Target, a redoxin domain-containing protein from Undibacterium (residues unprefixed): MNLHGIDAYGKKLALSDFLGKTVLVSFFTAGCSLCSRDLKLMREFYVGNAKRNFVLLAINLDQDKKDFDDYNKLIALAVPKEQRFPTVWRNAPEHKDSFGVITRQPTHFVINPKNQLVLKREGSFLPDDWDTLWESLEG

Starting antibody Fv (heavy chain H:, light chain L:, each numbered sequentially): VH: EVKLEESGGGLVQPGRSMKLSCVASGFTFKFFEMNWVRQSPEKGLEWIAQILTKKDNYETYYSDSVKGRFTISRDDSKSSVYLQMKNLRSEDMGIYYCTWSGFIDDNWGQGTSVTVSS VL: DVVMTQTPLSLPVSLGDQASISCRSSQSVHLFDGNNYLHWYLQKPGQSPKLLIHRISFRASGVPDRFSGSGSGTDFTLKISRVEAEDLGVYFCSQEKGNTQTFGGGTKLELK

Predicted starting complex, target first:
């Protein structure tokens, strides 16, 4: 699995930067109801794990960059800094990844510490998917 | 600071209509689904209706107690959500709140009072 | 249709007491279900309800750790380890399932 992107603050990110960690990659649009519900749970998971061997990358699919920018302005106002995970605009000209066509929102990928895909979930994250995520943290 | 301000309540006779409004500020309104919840001494807290975002085609959902009589709508350009209430009954009496859930918190307005009396 | 039952309806306390409020749902709740949530709200006199505990046991921002939520399946409990004057008011449990929500009847926490 490959990803090269730029976060909301202009910082370059690559999936290879997170070897040895479990990576949850979540695709969303600003204002998607099911996306918001999943990301709320995933933020709590991110906070609860204290940034140990876990990374959450939220990949924004909005066609209008203004929606991505407005979403991140609201994050900066409403979410304490320690609870913020990176967001990446997929439609940026420099962006490249190997996750393919995303036909449902949200869509989630769990990547283990060896950069192996262990879960692809189209739609809401299910209870068994949380089990898979926990197992990938255990190694 | 997030603020939700309801208006449009008051005294209304049974069978008549009334439209409630809620104006939001302090967040990007168009990104969030909105709800109406009412509170009465007889029934306590009762969820009434929800409207989703443009991304979700503004889909709406209603409690069975109001389905067919109430219509929720929104105007994202005015950061406003509305509740059109038709054929009002005495059991519709109460304080009506607009509500939303943000990234890490939720907010309720202060409410607008609806009195249904003949 | 979800039915939420709270007990007791009124809970007289002295400041410093422990308090325990129960909520039973007619439909099971699973902690990691993105469409099925159990919440607790506090409504202080003259105010609108405010979120206290979400998803069974997670305290909302600014809520002191003397508040704890627990439970599974259909039976849930809110506990206050040492009641303070600011804790007085009406507590509601709520189940959010899909695009709908149901509230319990409320429990009034009041001084003896």
């Amino acid at each position: 699995m490959n990803l090269h992107g730029i976060d909301a603050y202009g910082k370059k990110l690559a999936l290879s930067d997170f070897l040895g960690k479990t990576v949850l990659v979540s695709f969303f649009t600003a204002g998607c109801s099911l996306c918001s519900r999943d990301l709320k749970l995933m933020r709590e998971f991110y906070v609860g794990n204290a940034k140990r061997n876990f990374v959450l990358l939220a990949i924004n699919l909005d066609q209008d960059k203004k929606d991505f920018d407005d979403y991140n302005k609201l994050i900066a106002l409403a979410v304490p800094k320690e609870q913020r995970f990176p967001t990446v605009w997929r439609n940026a000209p420099e962006h490249k990844d190997s996750f393919g066509v995303i036909t449902r929102q949200p869509t989630h990928f769990v990547i283990n510490p060896k950069n192996q895909l262990v879960l692809k979930r189209e739609g809401s994250f299910l209870p068994d998917d949380w089990d898979t995520l926990w197992e990938s943290l255990e190694g | 600071e997030v603020k939700l301000e309801e208006s449009g309540g008051g005294l209304v006779q049974p069978g008549r209509s009334m439209k409630l409004s809620c104006v939001a500020s302090g967040f990007t309104f168009k990104f969030f689904e909105m709800n109406w919840v009412r509170q009465s001494p007889e029934k306590g807290l009762e969820w009434i209706a929800q409207i989703l975002t443009k991304k979700d085609n503004y889909e709406t959902y209603y409690s069975d107690s109001v389905k067919g009589r109430f219509t929720i709508s929104r105007d994202d350009s005015k950061s406003s959500v509305y509740l059109q209430m038709k054929n009002l009954r005495s059991e519709d009496m109460g304080i009506y709140y607009c509500t939303w859930s943000g990234f890490i918190d939720d907010n309720w307005g202060q409410g607008t009072s609806v009195t249904v009396s003949s | 249709d979800v039915v939420m039952t709270q007990t007791p309806l009124s809970l007289p306390v002295s400041l410093g007491d422990q308090a325990s409020i129960s909520c039973r749902s007619s439909q099971s709740v699973h902690l990691f279900d993105g469409n099925n949530y159990l919440h607790w709200y506090l409504q202080k006199p003259g105010q609108s309800p405010k979120l206290l505990i979400h998803r069974i046991s997670f305290r909302a921002s600014g809520v002191p750790d003397r508040f704890s939520g627990s439970g599974s399946g259909t039976d849930f409990t809110l506990k206050i380890s040492r009641v303070e004057a600011e804790d007085l008011g009406v507590y509601f449990c709520s189940q959010e399932k899909g695009n709908t929500q149901t509230f319990g009847g409320g429990t009034k926490l009041e001084l003896k």

All structures and binding effects described here were computed, not measured.

Trial 1, H:p.Phe31Glu + H:p.Lys55Val + L:p.Phe32Ser + L:p.Gly34Asp, decreased predicted affinity sharply, and the starting design remained the parent sequence. In the parent, H:Phe31 lay against Ala30, Gly31, Asp67, Asp70 and Tyr71, H:Lys55 formed a salt bridge with Asp62, L:Phe32 rested on Trp130, and L:Gly34 grazed Arg37 and Leu41. The variant could not be placed reliably. Trading aromatic rings for polar groups may have removed important packing, but no single swap could be blamed.

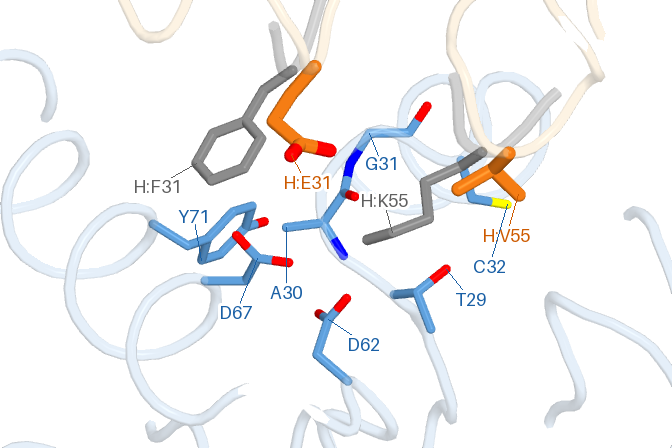
H:p.Phe31Glu + H:p.Lys55Val overlaid on the parent pose near Ala30, Gly31, Asp62 and Tyr71, with old side chains gray, new ones orange and target residues blue. Each close-up shows one of several predicted models, with close polar atoms joined by dashes; the text follows the consensus of the predictions, so the two can differ.

In trial 2, H:p.Ser101Asp + L:p.Asn35Tyr left computed binding about level and was not kept. H:Asp101 only brushed Lys40, as the serine had. L:Tyr35 exchanged the asparagine's hydrogen bond to Arg37 for a hydrogen bond and packing with Ser124, possibly an even trade.

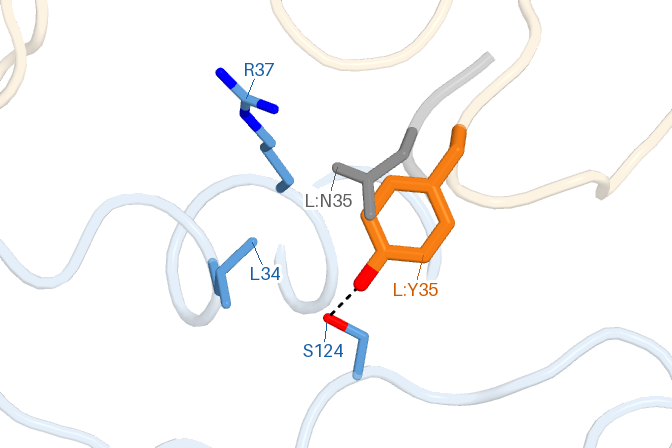
L:p.Asn35Tyr with Leu34, Arg37 and Ser124.

Trial 3 introduced H:p.Asp56Asn + L:p.Gly98Pro and came out far behind in the prediction. H:Asn56 preserved the aspartate's contacts with Ser33, but the backbone hydrogen bond from L:Gly98 to Arg37 disappeared. The pose shifted, and L:Asn35 lost Arg37 while L:His54 lost Glu44. Proline restricts the backbone far more than glycine and may have distorted CDR-L3.

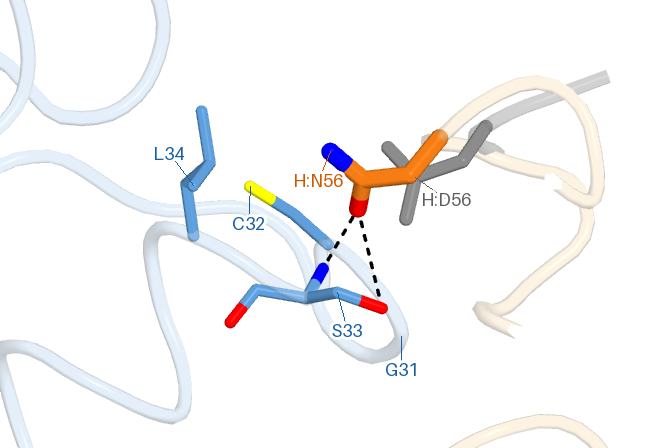
H:p.Asp56Asn beside Gly31, Cys32, Ser33 and Leu34.

With H:p.Phe31Tyr + L:p.His54Arg, trial 4 was a poorer predicted binder. H:Tyr31 gained a hydrogen bond to Asp67 but stopped packing against Tyr71. In the framework, L:Arg54 turned a hydrogen bond with Glu44 into a salt bridge. These polar gains apparently did not offset the losses, which included the bonds from L:Asn35 and L:Gly98 to Arg37.

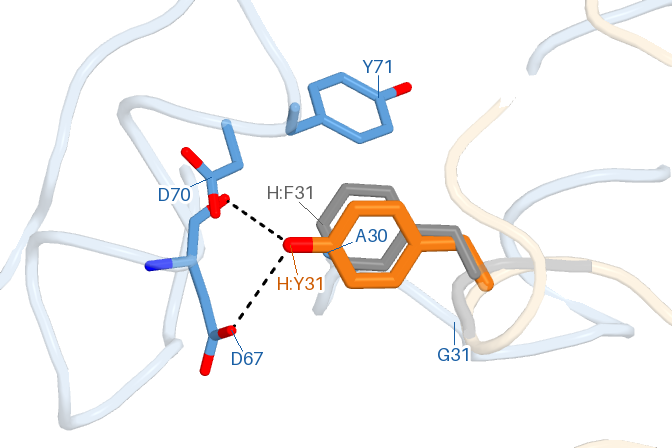
H:p.Phe31Tyr among Ala30, Asp67, Asp70 and Tyr71.

Trial 5 combined H:p.Asp56Gln + L:p.Arg55Tyr, and computed binding went down. The longer H:Gln56 lost the hydrogen bond to the Ser33 backbone. L:Tyr55 lay against Lys40 and Leu41 but, being neutral, could not replace the arginine's salt bridge with Glu44. L:Asn35 and L:Gly98 again let go of Arg37, so several polar losses could have contributed.

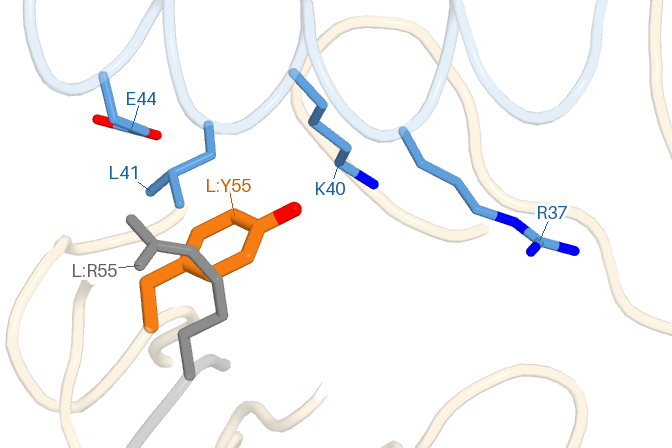
L:p.Arg55Tyr with Arg37, Lys40, Leu41 and Glu44.

For trial 6, H:p.Thr28Phe + H:p.Thr53Tyr, predicted affinity decreased greatly. H:Thr28 had been peripheral, near Asp70 and Leu74, whereas H:Thr53 had sat against Gly31 and hydrogen-bonded to its backbone. A tyrosine may be too bulky so close to the target's loop, although no dependable pose emerged to show this.

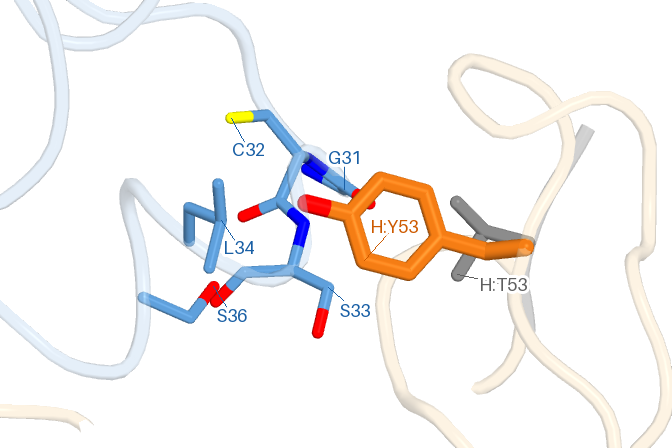
H:p.Thr53Tyr overlaid on the parent pose beside Gly31, Cys32 and Ser33.

Trial 7, H:p.Phe103Gly + L:p.Phe32His, gave a much poorer predicted binder. In CDR-H3, H:Phe103 had covered a hydrophobic patch of Tyr71, Leu74, Ile75 and Val79, which glycine has no side chain to fill. Histidine also offered Trp130 a smaller, more polar partner than L:Phe32. Lost nonpolar packing was a plausible cause, but the variant's placement was uncertain.

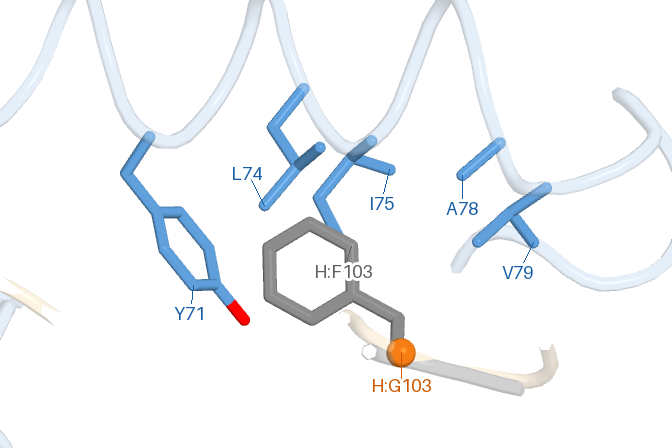
H:p.Phe103Gly facing Tyr71, Leu74, Ile75 and Val79.

In trial 8, L:p.Phe32Tyr + L:p.Asn99Ser came out roughly even in the prediction, leaving the parent sequence unchanged. L:Tyr32 kept the packing on Trp130, added a backbone hydrogen bond to it and reached Phe45. L:Ser99 stayed as marginal to Arg37 as the asparagine had been, and H:Ile104 lost contact with Val79. The Trp130 site seemed to accept either six-membered ring.

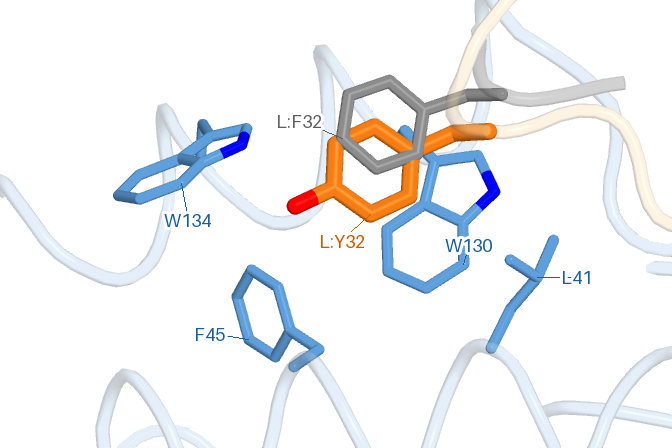
L:p.Phe32Tyr with Leu41, Phe45, Trp130 and Trp134.

Trial 9 carried H:p.Phe31Glu + H:p.Asp56Asn + L:p.Phe32Ser + L:p.Tyr37Val, and computed binding went down steeply. No trustworthy pose was found. As in trial 1, the rings facing Tyr71 and Trp130 were removed, and H:Glu31 might have been repelled by Asp67 and Asp70. The effects of the other swaps, near Ser33 and Arg37, could not be separated.

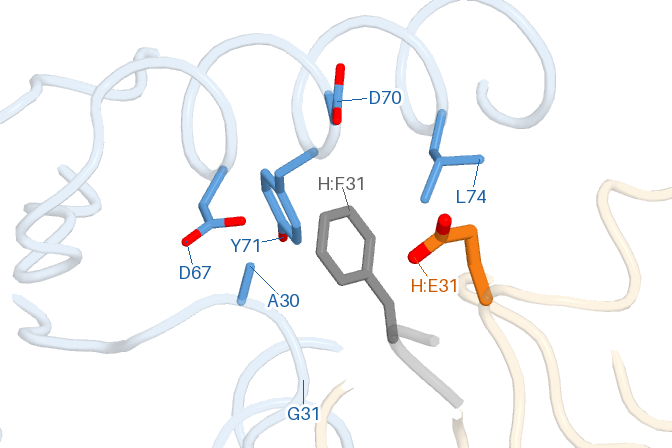
H:p.Phe31Glu near Asp67, Asp70, Tyr71 and Leu74.

H:p.Phe31Met + L:p.Phe32Ser put trial 10 far behind in the prediction. H:Met31 held Ala30, Gly31 and Tyr71 and reached Leu74, but left Asp67 and Asp70. L:Ser32 lost Trp130 and only skimmed Asp128. New contacts formed elsewhere, while the H:Lys30 salt bridge to Asp67 and the H:Phe32 packing on Leu74 were among those lost. The result suggested that at least one of the replaced rings mattered.

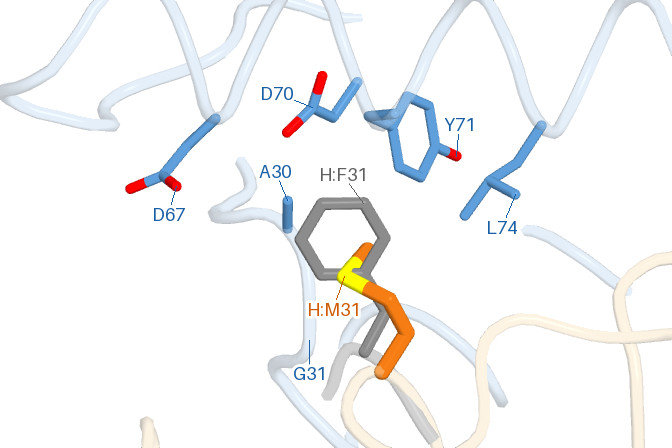
H:p.Phe31Met with Ala30, Gly31, Tyr71 and Leu74.

Trial 11, H:p.Phe31Ile + H:p.Asp56Asn + L:p.Tyr37Ser + L:p.Gly98Glu, brought a large decrease in predicted affinity. H:Ile31 reached only Ala30 and Gly31, no longer spanning the gap to the Tyr71 helix. L:Ser37 made no lasting contact, and Arg37 lost its hydrogen bonds from light-chain positions 35 and 98. H:Asn56 gained a bond to Ser33, which apparently could not compensate.

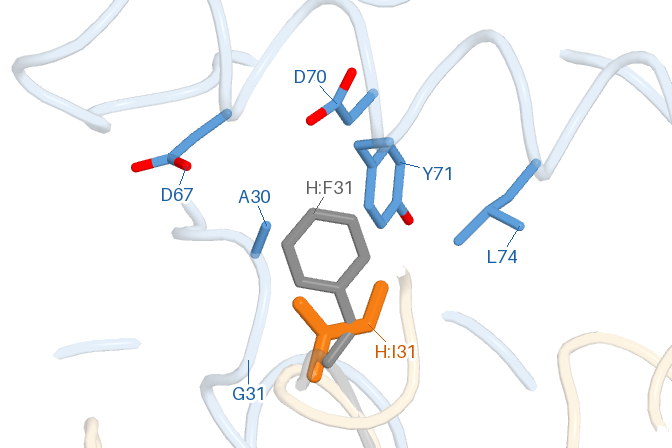
H:p.Phe31Ile with Ala30, Gly31, Asp67 and Tyr71.

In trial 12, H:p.Thr28Ser + H:p.Asp56Gln + H:p.Phe103Val + L:p.Tyr37Ile produced a far poorer predicted binder. H:Val103 retained Leu74 and Ile75 but fell short of Tyr71 and Val79, suggesting that this patch needs size as well as hydrophobicity. H:Gln56 bonded to Ser33, though no longer to its backbone. The other swaps affected residues that had hardly met the target.

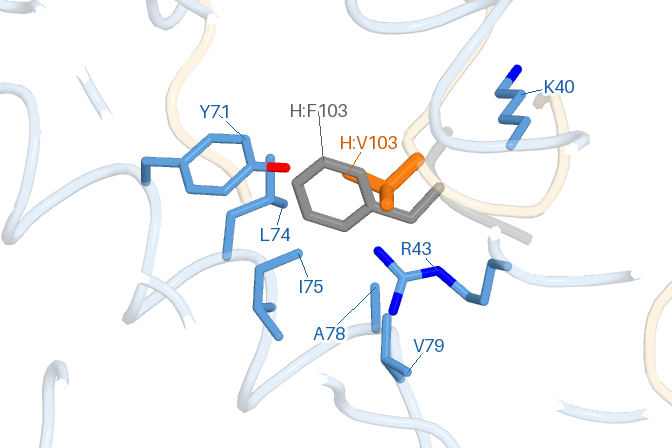
H:p.Phe103Val facing Tyr71, Leu74, Ile75 and Val79.

Trial 13 paired H:p.Phe32Ile + H:p.Asp56Leu, and computed binding went down heavily. H:Ile32 still lay on Leu74 and H:Leu56 on Ser33, but a leucine side chain cannot hydrogen-bond to the Ser33 backbone. H:Lys55 also slipped off Gly31, and H:Phe103 off Val79. With new contacts forming at Asp70, these changes did not fully explain the size of the drop.

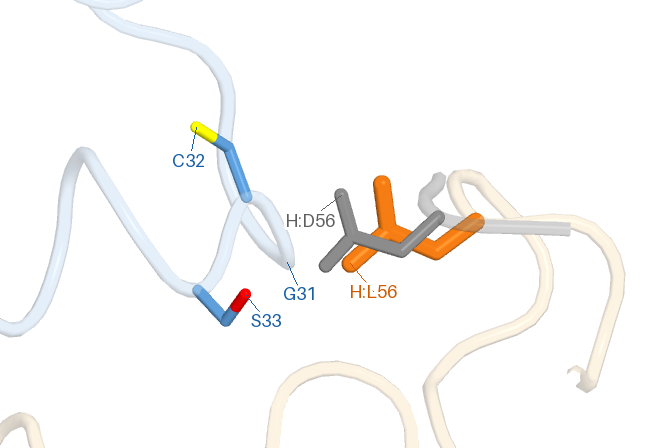
H:p.Asp56Leu beside Gly31, Cys32 and Ser33.

Trial 14, H:p.Lys55Val + L:p.Phe32Tyr, increased predicted affinity and became the parent sequence. H:Val55 gave up the lysine's salt bridge with Asp62 and hydrogen bond to the Ala30 backbone, and instead nestled against Thr29, Gly31 and Cys32. L:Tyr32 kept Trp130 and added a backbone hydrogen bond to it. Elsewhere, L:Phe58 reached Glu44 and H:Phe31 lost Gly31.

The tyrosine had brought no net gain in trial 8, which hinted that compact nonpolar packing by valine helped, though neither swap was tested alone. Valine had also appeared in trial 1, where the accompanying swaps may have masked any benefit.

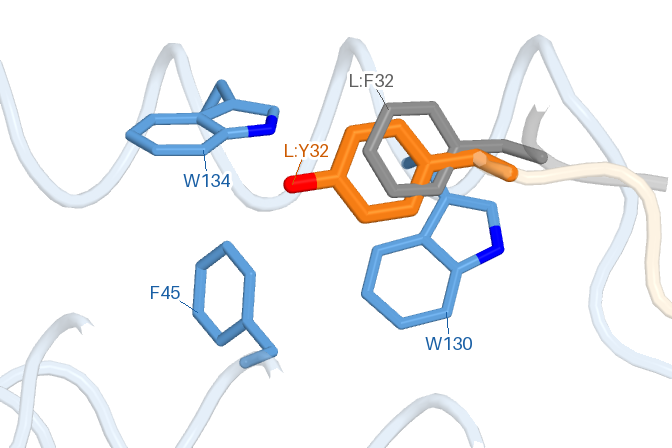
L:p.Phe32Tyr with Phe45, Trp130 and Trp134.

Built on the new parent, trial 15 added H:p.Phe31Thr + H:p.Phe32Met + H:p.Thr53Leu + H:p.Phe103Ile and came out far behind in the prediction. The swaps removed the rings lining the helix around Tyr71 and Leu74, along with the hydroxyl beside Gly31. The replacements probably fitted these surfaces less well, but the variant had no reliable pose to inspect.

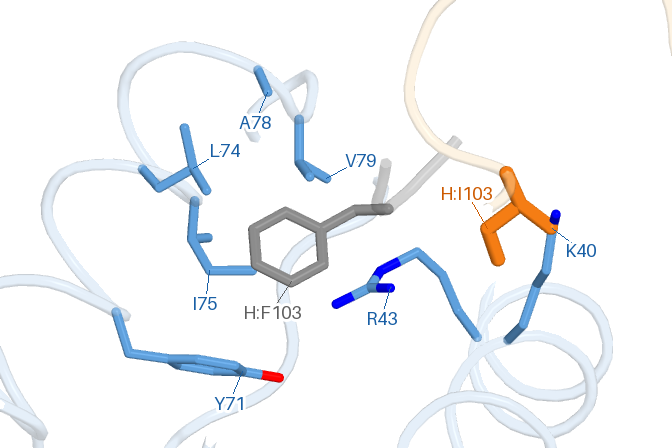
H:p.Phe103Ile overlaid on the parent pose near Tyr71, Leu74, Ile75 and Val79.

Trial 16, H:p.Thr53Ser + L:p.Leu31Pro + L:p.Gly34Pro + L:p.Tyr37Phe, was a better predicted binder, and all four swaps entered the parent sequence. Where glycine had made only glancing contact, L:Pro34 packed against Arg37, Leu41 and Leu126. L:Phe37 lost the hydrogen bond that the parent's tyrosine made to the Arg37 backbone, but packed against Arg37 as well as Leu41. H:Ser53 preserved the Gly31 contacts, and L:Pro31 remained peripheral.

Elsewhere, L:Asn35 released Arg37 and L:Glu96 formed a salt bridge with it, while H:Ser101 bonded to Lys40 and L:Tyr32 to Trp134. A stiffer, more closely packed CDR-L1 may explain the gain, although the credit could not be divided among the swaps.

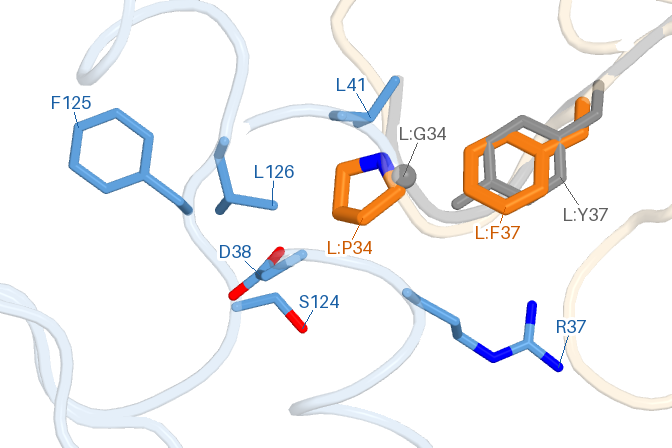
L:p.Gly34Pro + L:p.Tyr37Phe with Arg37, Leu41 and Leu126.

In trial 17, H:p.Phe31Leu + H:p.Ser53Thr sent computed binding down and was not kept. H:Leu31 held Ala30 and Tyr71 but lost Asp67 and Asp70. H:Thr53 made the same Gly31 contacts as serine, so the missing ring seemed the likelier cause. Contacts also lapsed between H:Val55 and Gly31, H:Ser101 and Lys40, and L:Phe37 and Arg37.

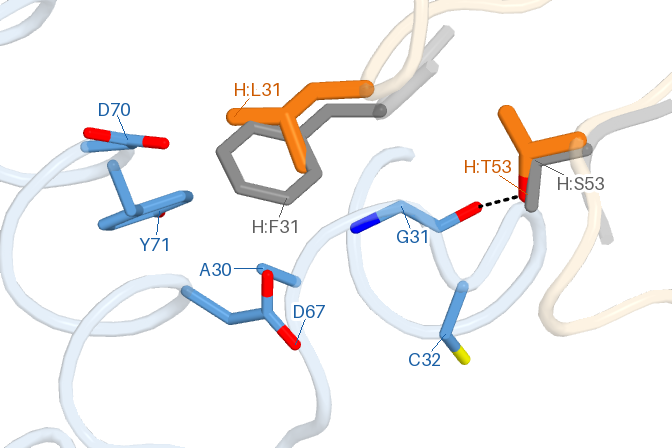
H:p.Phe31Leu + H:p.Ser53Thr with Ala30, Gly31, Asp67, Asp70 and Tyr71.

The best design was that of trial 16, which came out far ahead of the start in the prediction and had a confidently modelled interface. It carried H:p.Thr53Ser + H:p.Lys55Val + L:p.Leu31Pro + L:p.Phe32Tyr + L:p.Gly34Pro + L:p.Tyr37Phe.

Final sequence: VH: EVKLEESGGGLVQPGRSMKLSCVASGFTFKFFEMNWVRQSPEKGLEWIAQILSKVDNYETYYSDSVKGRFTISRDDSKSSVYLQMKNLRSEDMGIYYCTWSGFIDDNWGQGTSVTVSS VL: DVVMTQTPLSLPVSLGDQASISCRSSQSVHPYDPNNFLHWYLQKPGQSPKLLIHRISFRASGVPDRFSGSGSGTDFTLKISRVEAEDLGVYFCSQEKGNTQTFGGGTKLELK

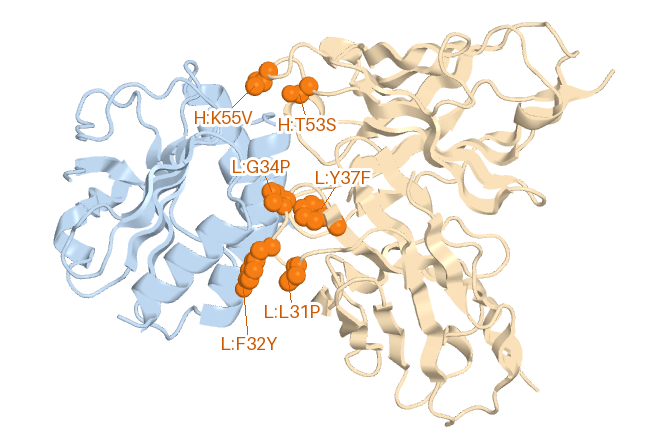
The whole final complex, with the target pale blue, the binder pale orange and side chains that differ from the start as orange spheres.

Overall, the predictions favored aromatic anchors: H:Phe31 between Ala30 and the Tyr71 helix, H:Phe103 across Tyr71, Leu74, Ile75 and Val79, and L:Tyr32 or L:Phe32 on Trp130, with H:Phe32 adding cover on Leu74. Along the target's Thr29 to Ser33 stretch they favored short side chains, namely a small hydroxyl at H:53, a compact nonpolar group at H:55 and the hydrogen-bonding H:Asp56. Around Arg37 and Leu41, the preferred design combined nonpolar packing from L:Pro34 and L:Phe37 with the backbone bond from L:Gly98, and matched charges by pairing L:Glu96 with Arg37 and L:Arg55 with Glu44.

Because swaps always came in groups, the advice for any one position is an inference. On that basis, the predictions argued against shrinking the aromatic anchors, placing an acid at H:31, adding bulk at H:53, or replacing H:Asp56, L:Arg55 or L:Gly98.